# Editing an antibody Fv against a bacterial acetyltransferase

The target, a bacterial acetyltransferase: MISYKLGLEYINWSELFNLYEKVGLLRRFIENREFDKIQSAFQKSCKVVTAWDGEKLVGSCRMLSDSICYGAVFNVGVLPEYQKKSVGKGMMNLLLKGEENITIHLTSTFGNEDFYKKLGFKKHKTAYSKYPFESKYVED

The starting antibody Fv: VH: EVQLQQSGAELVRAGSSVKMSCKASGYTFTGYAMNWVKQRPGQGLEWIGYIIPSYGTTKYNEKFKGKTTLTVDKSSSTAYMQLRSLTSEDSAVYFCAREVLQDNIFALDYWGQGTTLTVSS VL: DIQMTQTTSSLSASLGDRVTISCRASQDISNNLNWYQQKPDGTVSLLIYYASKLHSGVPSRFSGSGSGTDYSLTISNLEQEDIATYFCQQDKNGVLTFGGGTKLEIK

Predicted starting complex, target first:
């Protein structure tokens, strides 16, 4: 049975970093051993949700928001062996609870677009991103 | 063992305010939203709202906006509900209840014992 | 708001009976329905979540069914400890509403 928790008080940071390494998110920070920056980013998030199989961390995600107009979802990750078992849906349901009246943005990784469409997200017609490095997710 | 221990019965005058508490134990208090529910004699249950202790964010039933304020003290694992401008309509039993997300469904899995509020004229 | 209706406010049954308690939503709630038991001393417990799933520690004589707008709680082989009031509750849209309750007594 998968359980879902809010907040940071129960997070083992090494386990969180290992989760993101395995799912292939936050690679630049992990490869450069900038774990303190990952921790700081989570601490600055307005909402963090984690998913657990017993004592095992199996998923994590976070949201930045002014709680008035806009929010942005980042770092939605589920361990590969737990994917397609509704863990991502459960995390997003808890993350988005109470946020029905704000505009929420996110970007998907390649191949995961349908997951967000099934949650009611739509493709943004005029989205733009500026990366501090070369990225495969933007075009000239 | 998950327990939600609520404060004792209150007898208060109309027009005043009251603040009742719900002390949590047996789980990580900040990991779960706390809900409050009203039950008047001979009537069903009425949802008041919730608070997310980690962030202090709240959502209220529209009927209770302006009437209620939900707060928490994370250091003591205690949730509070303040009711103001009391009338006889506020005489009820008030429950706190923990919210869990299980199999993609929200439910109130543990409830406090209830606090009885009696409002006198 | 989504209204929840339990048309039977009170019912009596004998020990060992099979009892069914009904709950109707004013619109489709897609199985976002929970059942709670309130004992005579006021104690409230979760019985069924997601229309049909048994909460941990709940006896298997309790079961839930239904879909769309119509839901039921069934108690098989009624026992003395099942004297209680039973409430349905929905959370389809993030605003929780409860049915009016069905008080069960053993005759």
């Amino acid at each position: 049975m998968i359980s879902y928790k809010l907040g940071l008080e129960y997070i083992n940071w090494s386990e969180l970093f290992n989760l993101y390494e395995k799912v292939g998110l936050l690679r630049r920070f992990i490869e450069n051993r900038e774990f303190d920056k990952i921790q700081s980013a989570f601490q600055k998030s307005c909402k963090v949700v984690t998913a657990w199989d017993g004592e095992k961390l199996v998923g994590s995600c976070r949201m930045l928001s002014d709680s008035i107009c806009y929010g942005a979802v980042f770092n939605v990750g589920v361990l590969p062996e737990y994917q397609k078992k509704s863990v991502g849906k459960g995390m997003m349901n808890l993350l988005l609870k109470g946020e029905e009246n704000i505009t929420i943005h996110l970007t998907s990784t390649f191949g995961n677009e349908d997951f967000y469409k099934k949650l009611g997200f739509k493709k943004h017609k005029t989205a733009y991103s500026k990366y501090p490095f070369e990225s495969k997710y933007v075009e000239d | 063992e998950v327990q939600l221990q609520q404060s004792g019965a209150e007898l208060v005058r109309a027009g005043s305010s009251v603040k009742m508490s719900c002390k949590a134990s047996g789980y990580t208090f900040t990991g779960y939203a706390m809900n409050w529910v009203k039950q008047r004699p001979g009537q069903g249950l009425e949802w008041i709202g919730y608070i997310i202790p980690s962030y202090g964010t709240t959502k209220y039933n529209e009927k209770f906006k302006g009437k209620t304020t939900l707060t928490v003290d994370k250091s003591s694992s205690t949730a509070y509900m303040q009711l103001r401008s009391l009338t006889s309509e506020d005489s009820a039993v008030y429950f706190c209840a923990r919210e869990v997300l299980q199999d993609n469904i929200f439910a109130l899995d543990y409830w406090g014992q209830g606090t009885t509020l009696t409002v006198s004229s | 708001d989504i209204q929840m209706t339990q048309t039977t406010s009170s019912l009596s049954a004998s020990l060992g009976d099979r009892v069914t308690i009904s709950c109707r939503a004013s619109q489709d709630i897609s199985n976002n329905l929970n059942w709670y038991q309130q004992k005579p001393d006021g104690t409230v417990s979760l019985l069924i979540y997601y229309a049909s799933k048994l909460h941990s520690g709940v006896p298997s004589r309790f079961s839930g069914s239904g879909s769309g707008t119509d839901y039921s709680l069934t108690i098989s082989n009624l026992e003395q400890e099942d004297i209680a009031t039973y409430f349905c509750q929905q959370d389809k849209n993030g605003v929780l509403t409860f049915g009016g309750g069905t008080k069960l007594e053993i005759k």

The site spans the target's N-terminal strand and following loop (Ser3 to Tyr10), a strand at Cys46 to Val48, and a helix with its flanking loops (Ser86 to Glu100). Antibody residues are numbered sequentially along each chain.

All structures and outcomes here are computed, not measured. Each mutant is built on and compared with the template, the best design up to that point.

## Heavy-chain Tyr55Phe

Heavy-chain Tyr55Phe is strongly disfavored by the calculation. In the template, this CDR-H2 tyrosine lies against target Gly7, Cys46 and Lys47 and hydrogen-bonds to the backbone of Val48. The mutant cannot be placed reliably on the target. Phenylalanine lacks only the hydroxyl, so that hydrogen bond is probably an anchor.

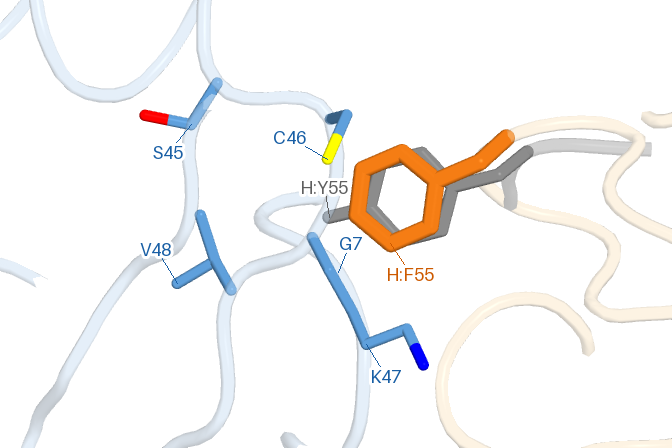
Heavy-chain Tyr55Phe near target Gly7, Cys46, Lys47 and Val48, with the old side chain gray, the new one orange and the target blue. Each close-up shows one of several predicted models, with close polar atoms joined by dashes; the discussion ignores those that don't recur across predictions.

## Heavy-chain Ser54Val

Predicted binding is greatly reduced by heavy-chain Ser54Val, next door in CDR-H2. The serine only grazes target Leu6, Gly7 and Glu9, yet with valine the model finds no convincing complex. A branched, nonpolar side chain may fit poorly so close to the target's backbone.

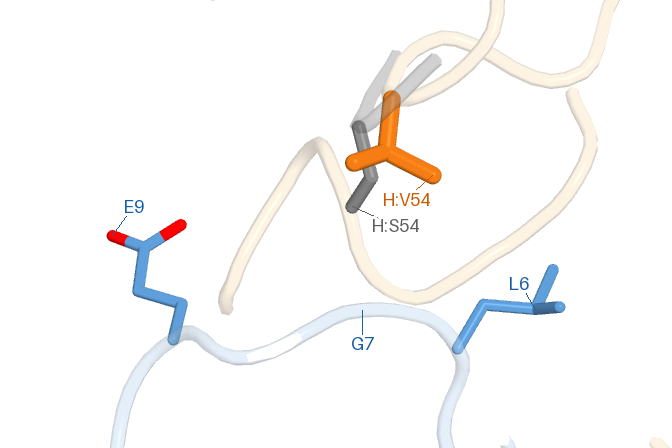
Heavy-chain Ser54Val beside target Leu6, Gly7 and Glu9.

## Heavy-chain Leu101Ser

With heavy-chain Leu101Ser in CDR-H3, computed binding goes up. Leucine rested against target Tyr4 and Gly90. Serine touches Tyr4 and Leu94 and forms a main-chain hydrogen bond with Tyr4, while heavy-chain Asp103 forms another with target Ile2. The smaller residue seems to let the loop settle against the strand.

Some contacts go, including the salt bridge from light-chain Asp91 to target Lys97. This mutant becomes the template.

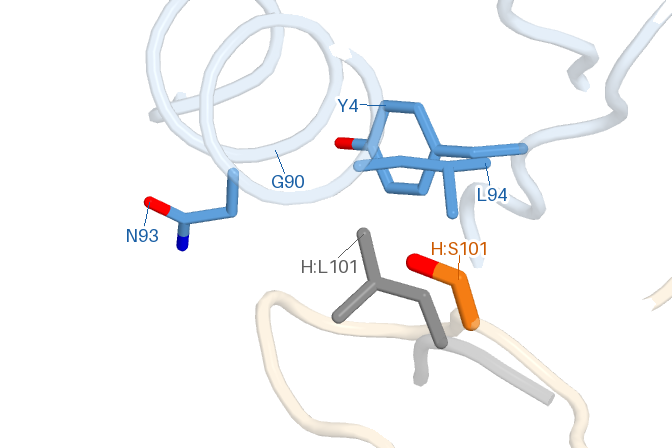
Heavy-chain Leu101Ser among target Tyr4, Gly90, Asn93 and Leu94.

## Heavy-chain Thr28Gln, Thr30Ala and Gln102Thr

The modelled interaction gets much stronger with heavy-chain Thr28Gln, Thr30Ala and Gln102Thr. In CDR-H1, Gln28 keeps the threonine's contacts with target Tyr10 and trades Glu9 for a hydrogen bond to Lys5, plausibly thanks to its longer reach. Ala30 gives up a hydrogen bond to Glu9 but nestles against Glu9 and Tyr10, bonding to the latter through its backbone. In CDR-H3, residue 102 leaves target Met1 and only brushes Tyr4, Gly90 and Asn93.

Heavy-chain Phe29, Tyr32 and Ser54 also gain contacts, while Ser101 loses its main-chain bond. A closer fit of CDR-H1 may explain the gain, but no single edit can be credited. All three carry forward.

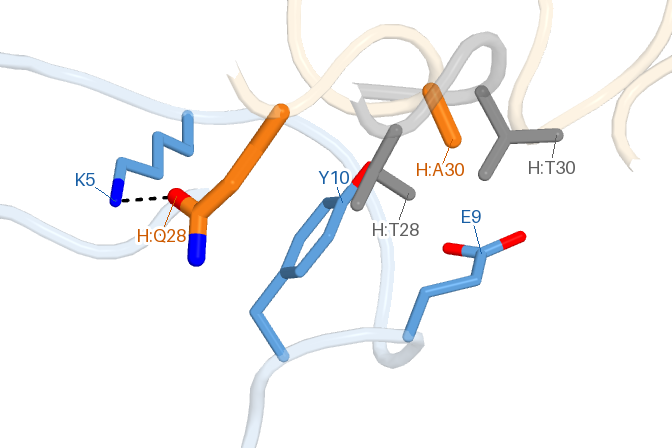
Heavy-chain Thr28Gln and Thr30Ala with target Lys5, Glu9 and Tyr10.

## Heavy-chain Ser54Ile, Ser101Leu and Phe106Leu

Computed binding falls steeply with heavy-chain Ser54Ile, Ser101Leu and Phe106Leu, and the model cannot settle on a complex. In the template, Ser54 hydrogen-bonds to target Glu9 and the Leu6 backbone, Ser101 touches Tyr4 and Leu94, and Phe106 covers Asn93, Leu94 and Lys97. The losses cannot be separated, although isoleucine at 54 resembles the disfavored valine and leucine at 101 reverses a favored edit.

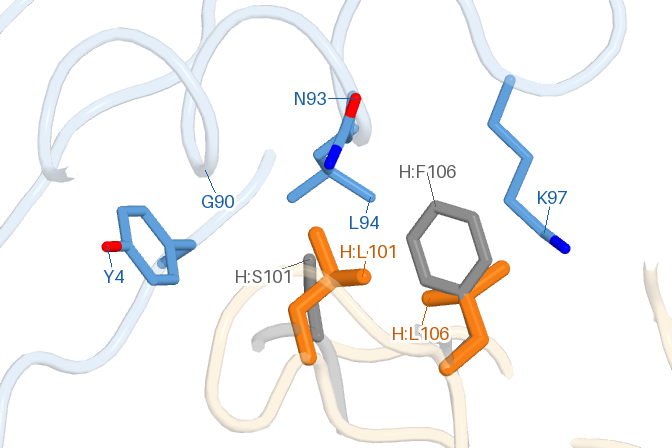
Heavy-chain Ser101Leu and Phe106Leu laid onto the template's pose, near target Tyr4, Asn93, Leu94 and Lys97.

## Heavy-chain Glu99Gln

The calculation strongly disfavors heavy-chain Glu99Gln in CDR-H3. Glutamine still lies against target Lys97 but cannot form glutamate's salt bridge, and heavy-chain Phe29, Tyr50 and Asp103 lose contacts too. The two side chains are nearly the same shape, so charge is probably what matters.

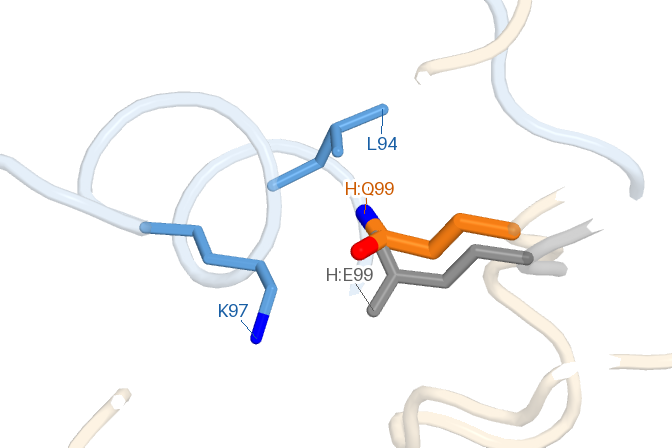
Heavy-chain Glu99Gln beside target Leu94 and Lys97.

## Heavy-chain Ala107Met

Predicted binding is improved by heavy-chain Ala107Met. Neither residue consistently touches the target, and heavy-chain Ser101 actually loses its packing with target Tyr4 and Leu94, so the contacts do not explain the gain. Methionine might support CDR-H3 from within the antibody. The edit joins the template.

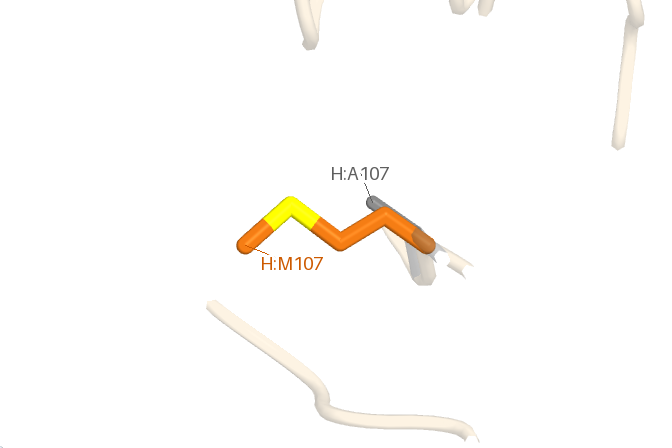
Heavy-chain Ala107Met, with no target residue close enough to draw.

## Heavy-chain Asn104Leu

Heavy-chain Asn104Leu leaves predicted binding essentially unchanged. Asparagine skims target Lys89, and leucine skims Lys89 and Asn93, while heavy-chain Ser101 regains target Leu94. This CDR-H3 position seems too peripheral to reward a hydrophobic side chain, and the asparagine stays.

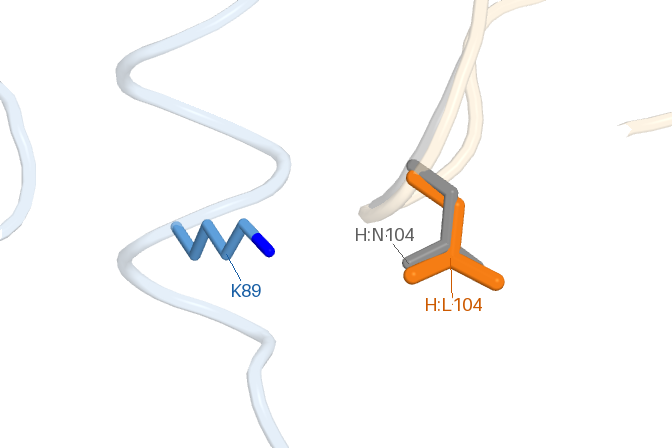
Heavy-chain Asn104Leu near target Lys89.

## Heavy-chain Val100Ile

The calculation is indifferent to heavy-chain Val100Ile. Neither side chain engages the target from this CDR-H3 position, so the extra carbon has little to offer. Valine is kept.

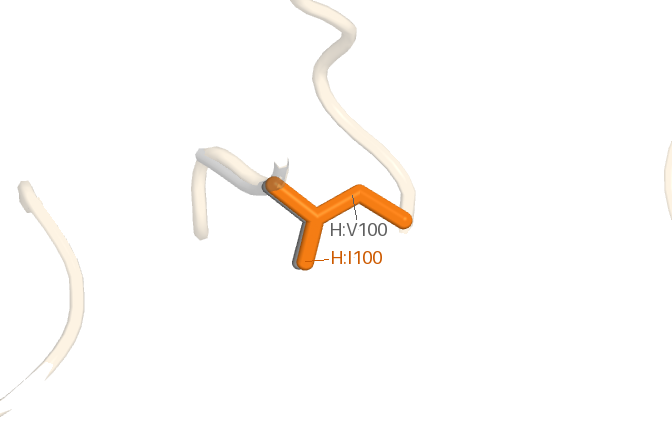
Heavy-chain Val100Ile, with no target residue in range.

## Heavy-chain Ile105Thr

Computed binding holds about level with heavy-chain Ile105Thr, another CDR-H3 position off the interface before and after. Elsewhere, heavy-chain Ser101 picks up target Leu94 and heavy-chain Tyr50 lets go of target Lys97. The template stands.

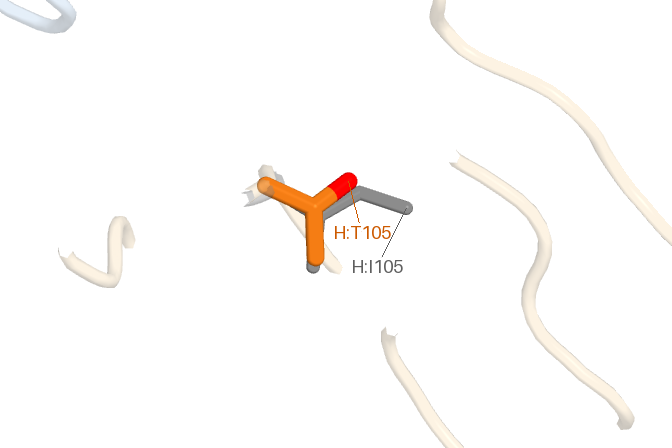
Heavy-chain Ile105Thr, with no target residue nearby.

## Heavy-chain Ile105Thr with light-chain Asn32Tyr and Asp91Asn

Combining heavy-chain Ile105Thr with light-chain Asn32Tyr and Asp91Asn makes little difference to the modelled interaction. Positions 105 and 32 remain out of contact. Asp91 in CDR-L3, whose salt bridge to target Lys97 has returned in the template, loses it as asparagine. That bridge looks dispensable, though the other edits could mask a cost. None is kept.

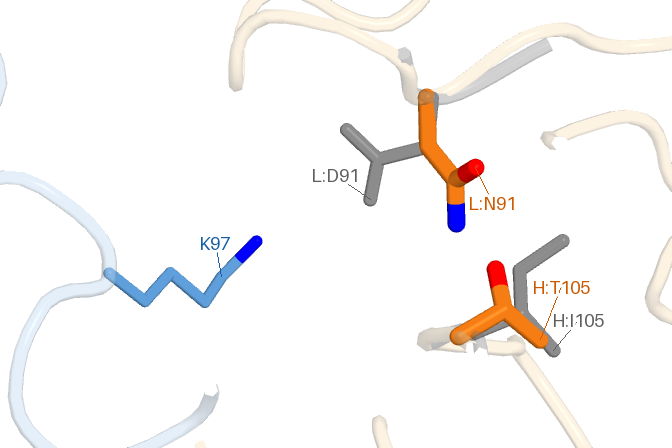
Light-chain Asp91Asn and heavy-chain Ile105Thr, with target Lys97.

## Light-chain Asp91Glu

Predicted binding stays about the same with light-chain Asp91Glu. The longer acid keeps the charge but loses the bridge to target Lys97, while light-chain Asn93 gains contact with target Glu100. This again suggests the light-chain bridge is secondary. Aspartate remains.

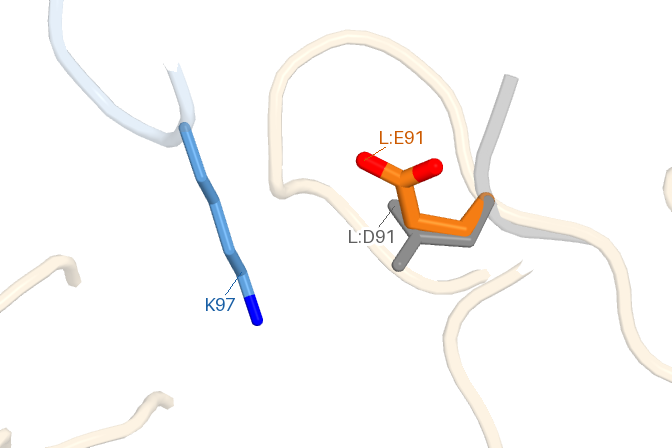
Light-chain Asp91Glu near target Lys97.

## Heavy-chain Tyr55Val, Lys59His and Phe106Gln

The modelled interaction gets far weaker with heavy-chain Tyr55Val, Lys59His and Phe106Gln, and no dependable complex emerges. The edits remove the tyrosine bonded to target Val48, the lysine paired with Glu100 and the ring covering Leu94. Losing Tyr55 could suffice, given the phenylalanine result, so little can be concluded about the other two.

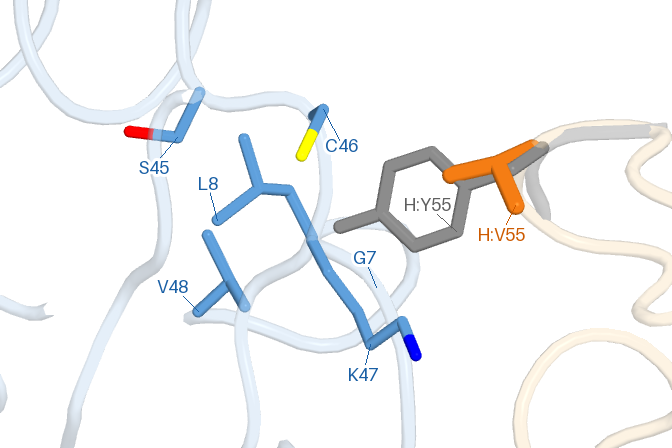
Heavy-chain Tyr55Val laid onto the template's pose, near target Gly7, Cys46, Lys47 and Val48.

## Light-chain Asn32Tyr

Computed binding goes down with light-chain Asn32Tyr alone. Neither residue makes lasting contact with the target from CDR-L1, so the contacts offer no explanation. The same edit was part of a neutral triple mutant, which suggests its effect depends on the accompanying residues.

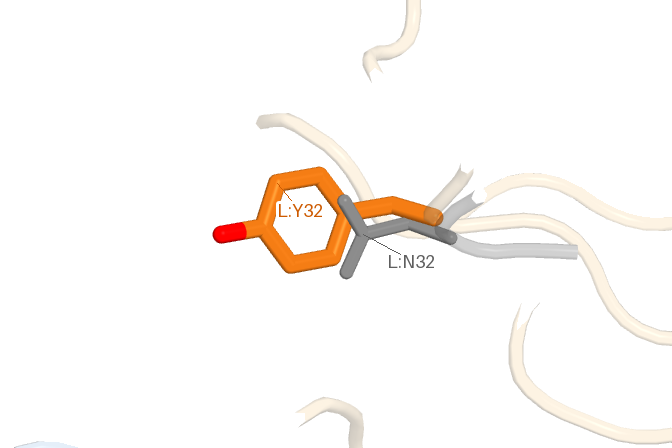
Light-chain Asn32Tyr, with no target residue close enough to show.

## Heavy-chain Tyr50Phe and Glu99Ser with light-chain Asn93Asp

Heavy-chain Tyr50Phe and Glu99Ser with light-chain Asn93Asp sharply reduce predicted binding. Phe50 still leans on target Lys97, and Asp93, like the asparagine, only grazes target Glu100, though it brings a like charge nearby. Ser99 loses both packing and salt bridge with Lys97. That is the likeliest cause, in line with Glu99Gln, but it is not isolated here.

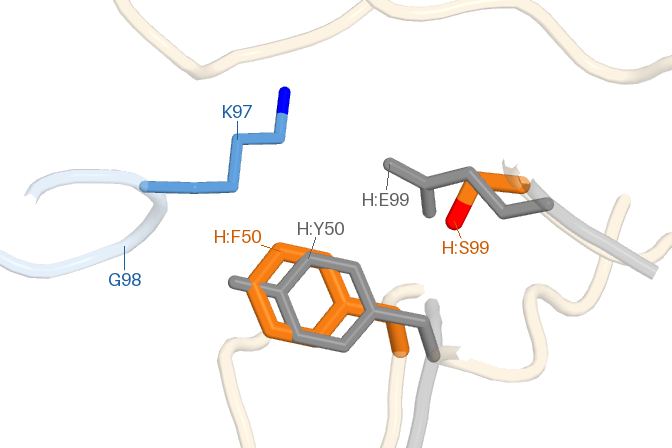
Heavy-chain Tyr50Phe and Glu99Ser beside target Lys97 and Gly98.

## Heavy-chain Phe29Tyr, Gly31Asp and Tyr55Asn

The mutant with heavy-chain Phe29Tyr, Gly31Asp and Tyr55Asn is heavily disfavored by the calculation, and its position on the target is uncertain. In the template, the backbones of Phe29 and Gly31 hydrogen-bond to target Tyr10 and Leu6, respectively. A side chain at 31 could crowd that approach, and asparagine at 55 is probably too short to replace tyrosine's bond to Val48. Their shares of the loss are unknown.

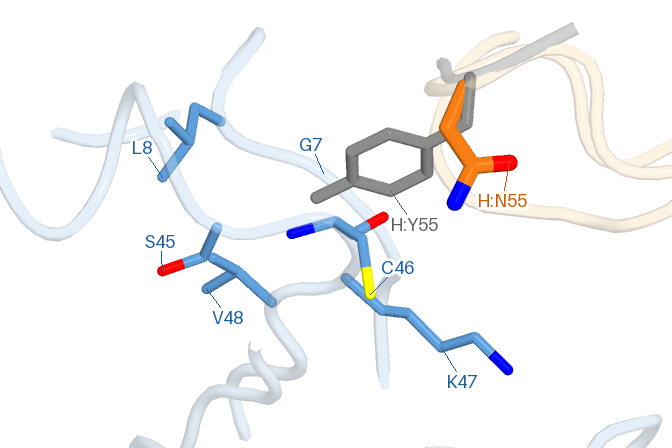
Heavy-chain Tyr55Asn laid onto the template's pose, near target Gly7, Cys46, Lys47 and Val48.

## The resulting design

The best design carries heavy-chain Thr28Gln, Thr30Ala, Leu101Ser, Gln102Thr and Ala107Met. Its interface is confidently modelled, and predicted binding is greatly improved over the start.

Its sequence: VH: EVQLQQSGAELVRAGSSVKMSCKASGYQFAGYAMNWVKQRPGQGLEWIGYIIPSYGTTKYNEKFKGKTTLTVDKSSSTAYMQLRSLTSEDSAVYFCAREVSTDNIFMLDYWGQGTTLTVSS VL: DIQMTQTTSSLSASLGDRVTISCRASQDISNNLNWYQQKPDGTVSLLIYYASKLHSGVPSRFSGSGSGTDYSLTISNLEQEDIATYFCQQDKNGVLTFGGGTKLEIK

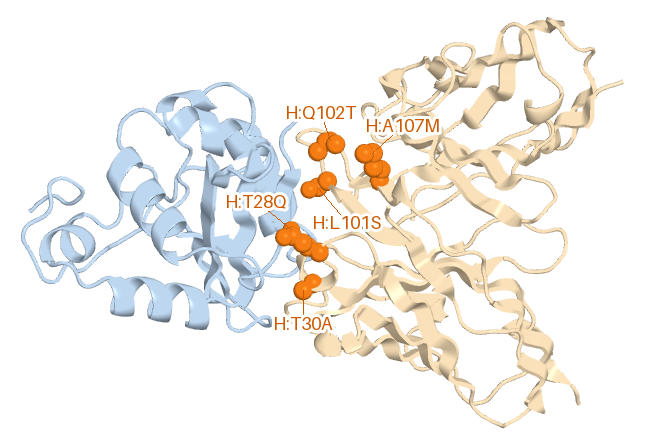
The final complex, with the target pale blue, the antibody pale orange and the side chains that differ from the start as orange spheres.

## What this target wants

The predictions favor a heavy chain that hydrogen-bonds along the target's N-terminal segment and grips the helix beside it. The clearest needs are heavy-chain Tyr55, with its hydroxyl reaching the target's Val48 backbone, a small polar Ser54 beside target Leu6, and an acidic Glu99 facing target Lys97.

In CDR-H1, the favored arrangement sets Gln28 against target Lys5, Ala30 against Glu9 and Tyr10, and Gly31 against the Leu6 backbone. Gln28 and Ala30 were tested only together with heavy-chain Thr102. In CDR-H3, serine is preferred to leucine at 101, and methionine to alanine at 107. Heavy-chain Phe106 on target Leu94 and Lys59 on target Glu100 are sensible to keep, though neither was edited alone.

The calculations argue against losing the hydroxyl at heavy-chain 55, placing branched hydrophobic residues at 54, neutralizing 99, or introducing light-chain Tyr32 on its own. The edits tried at heavy-chain 100, 104 and 105 and light-chain 91 leave predicted binding about where it was.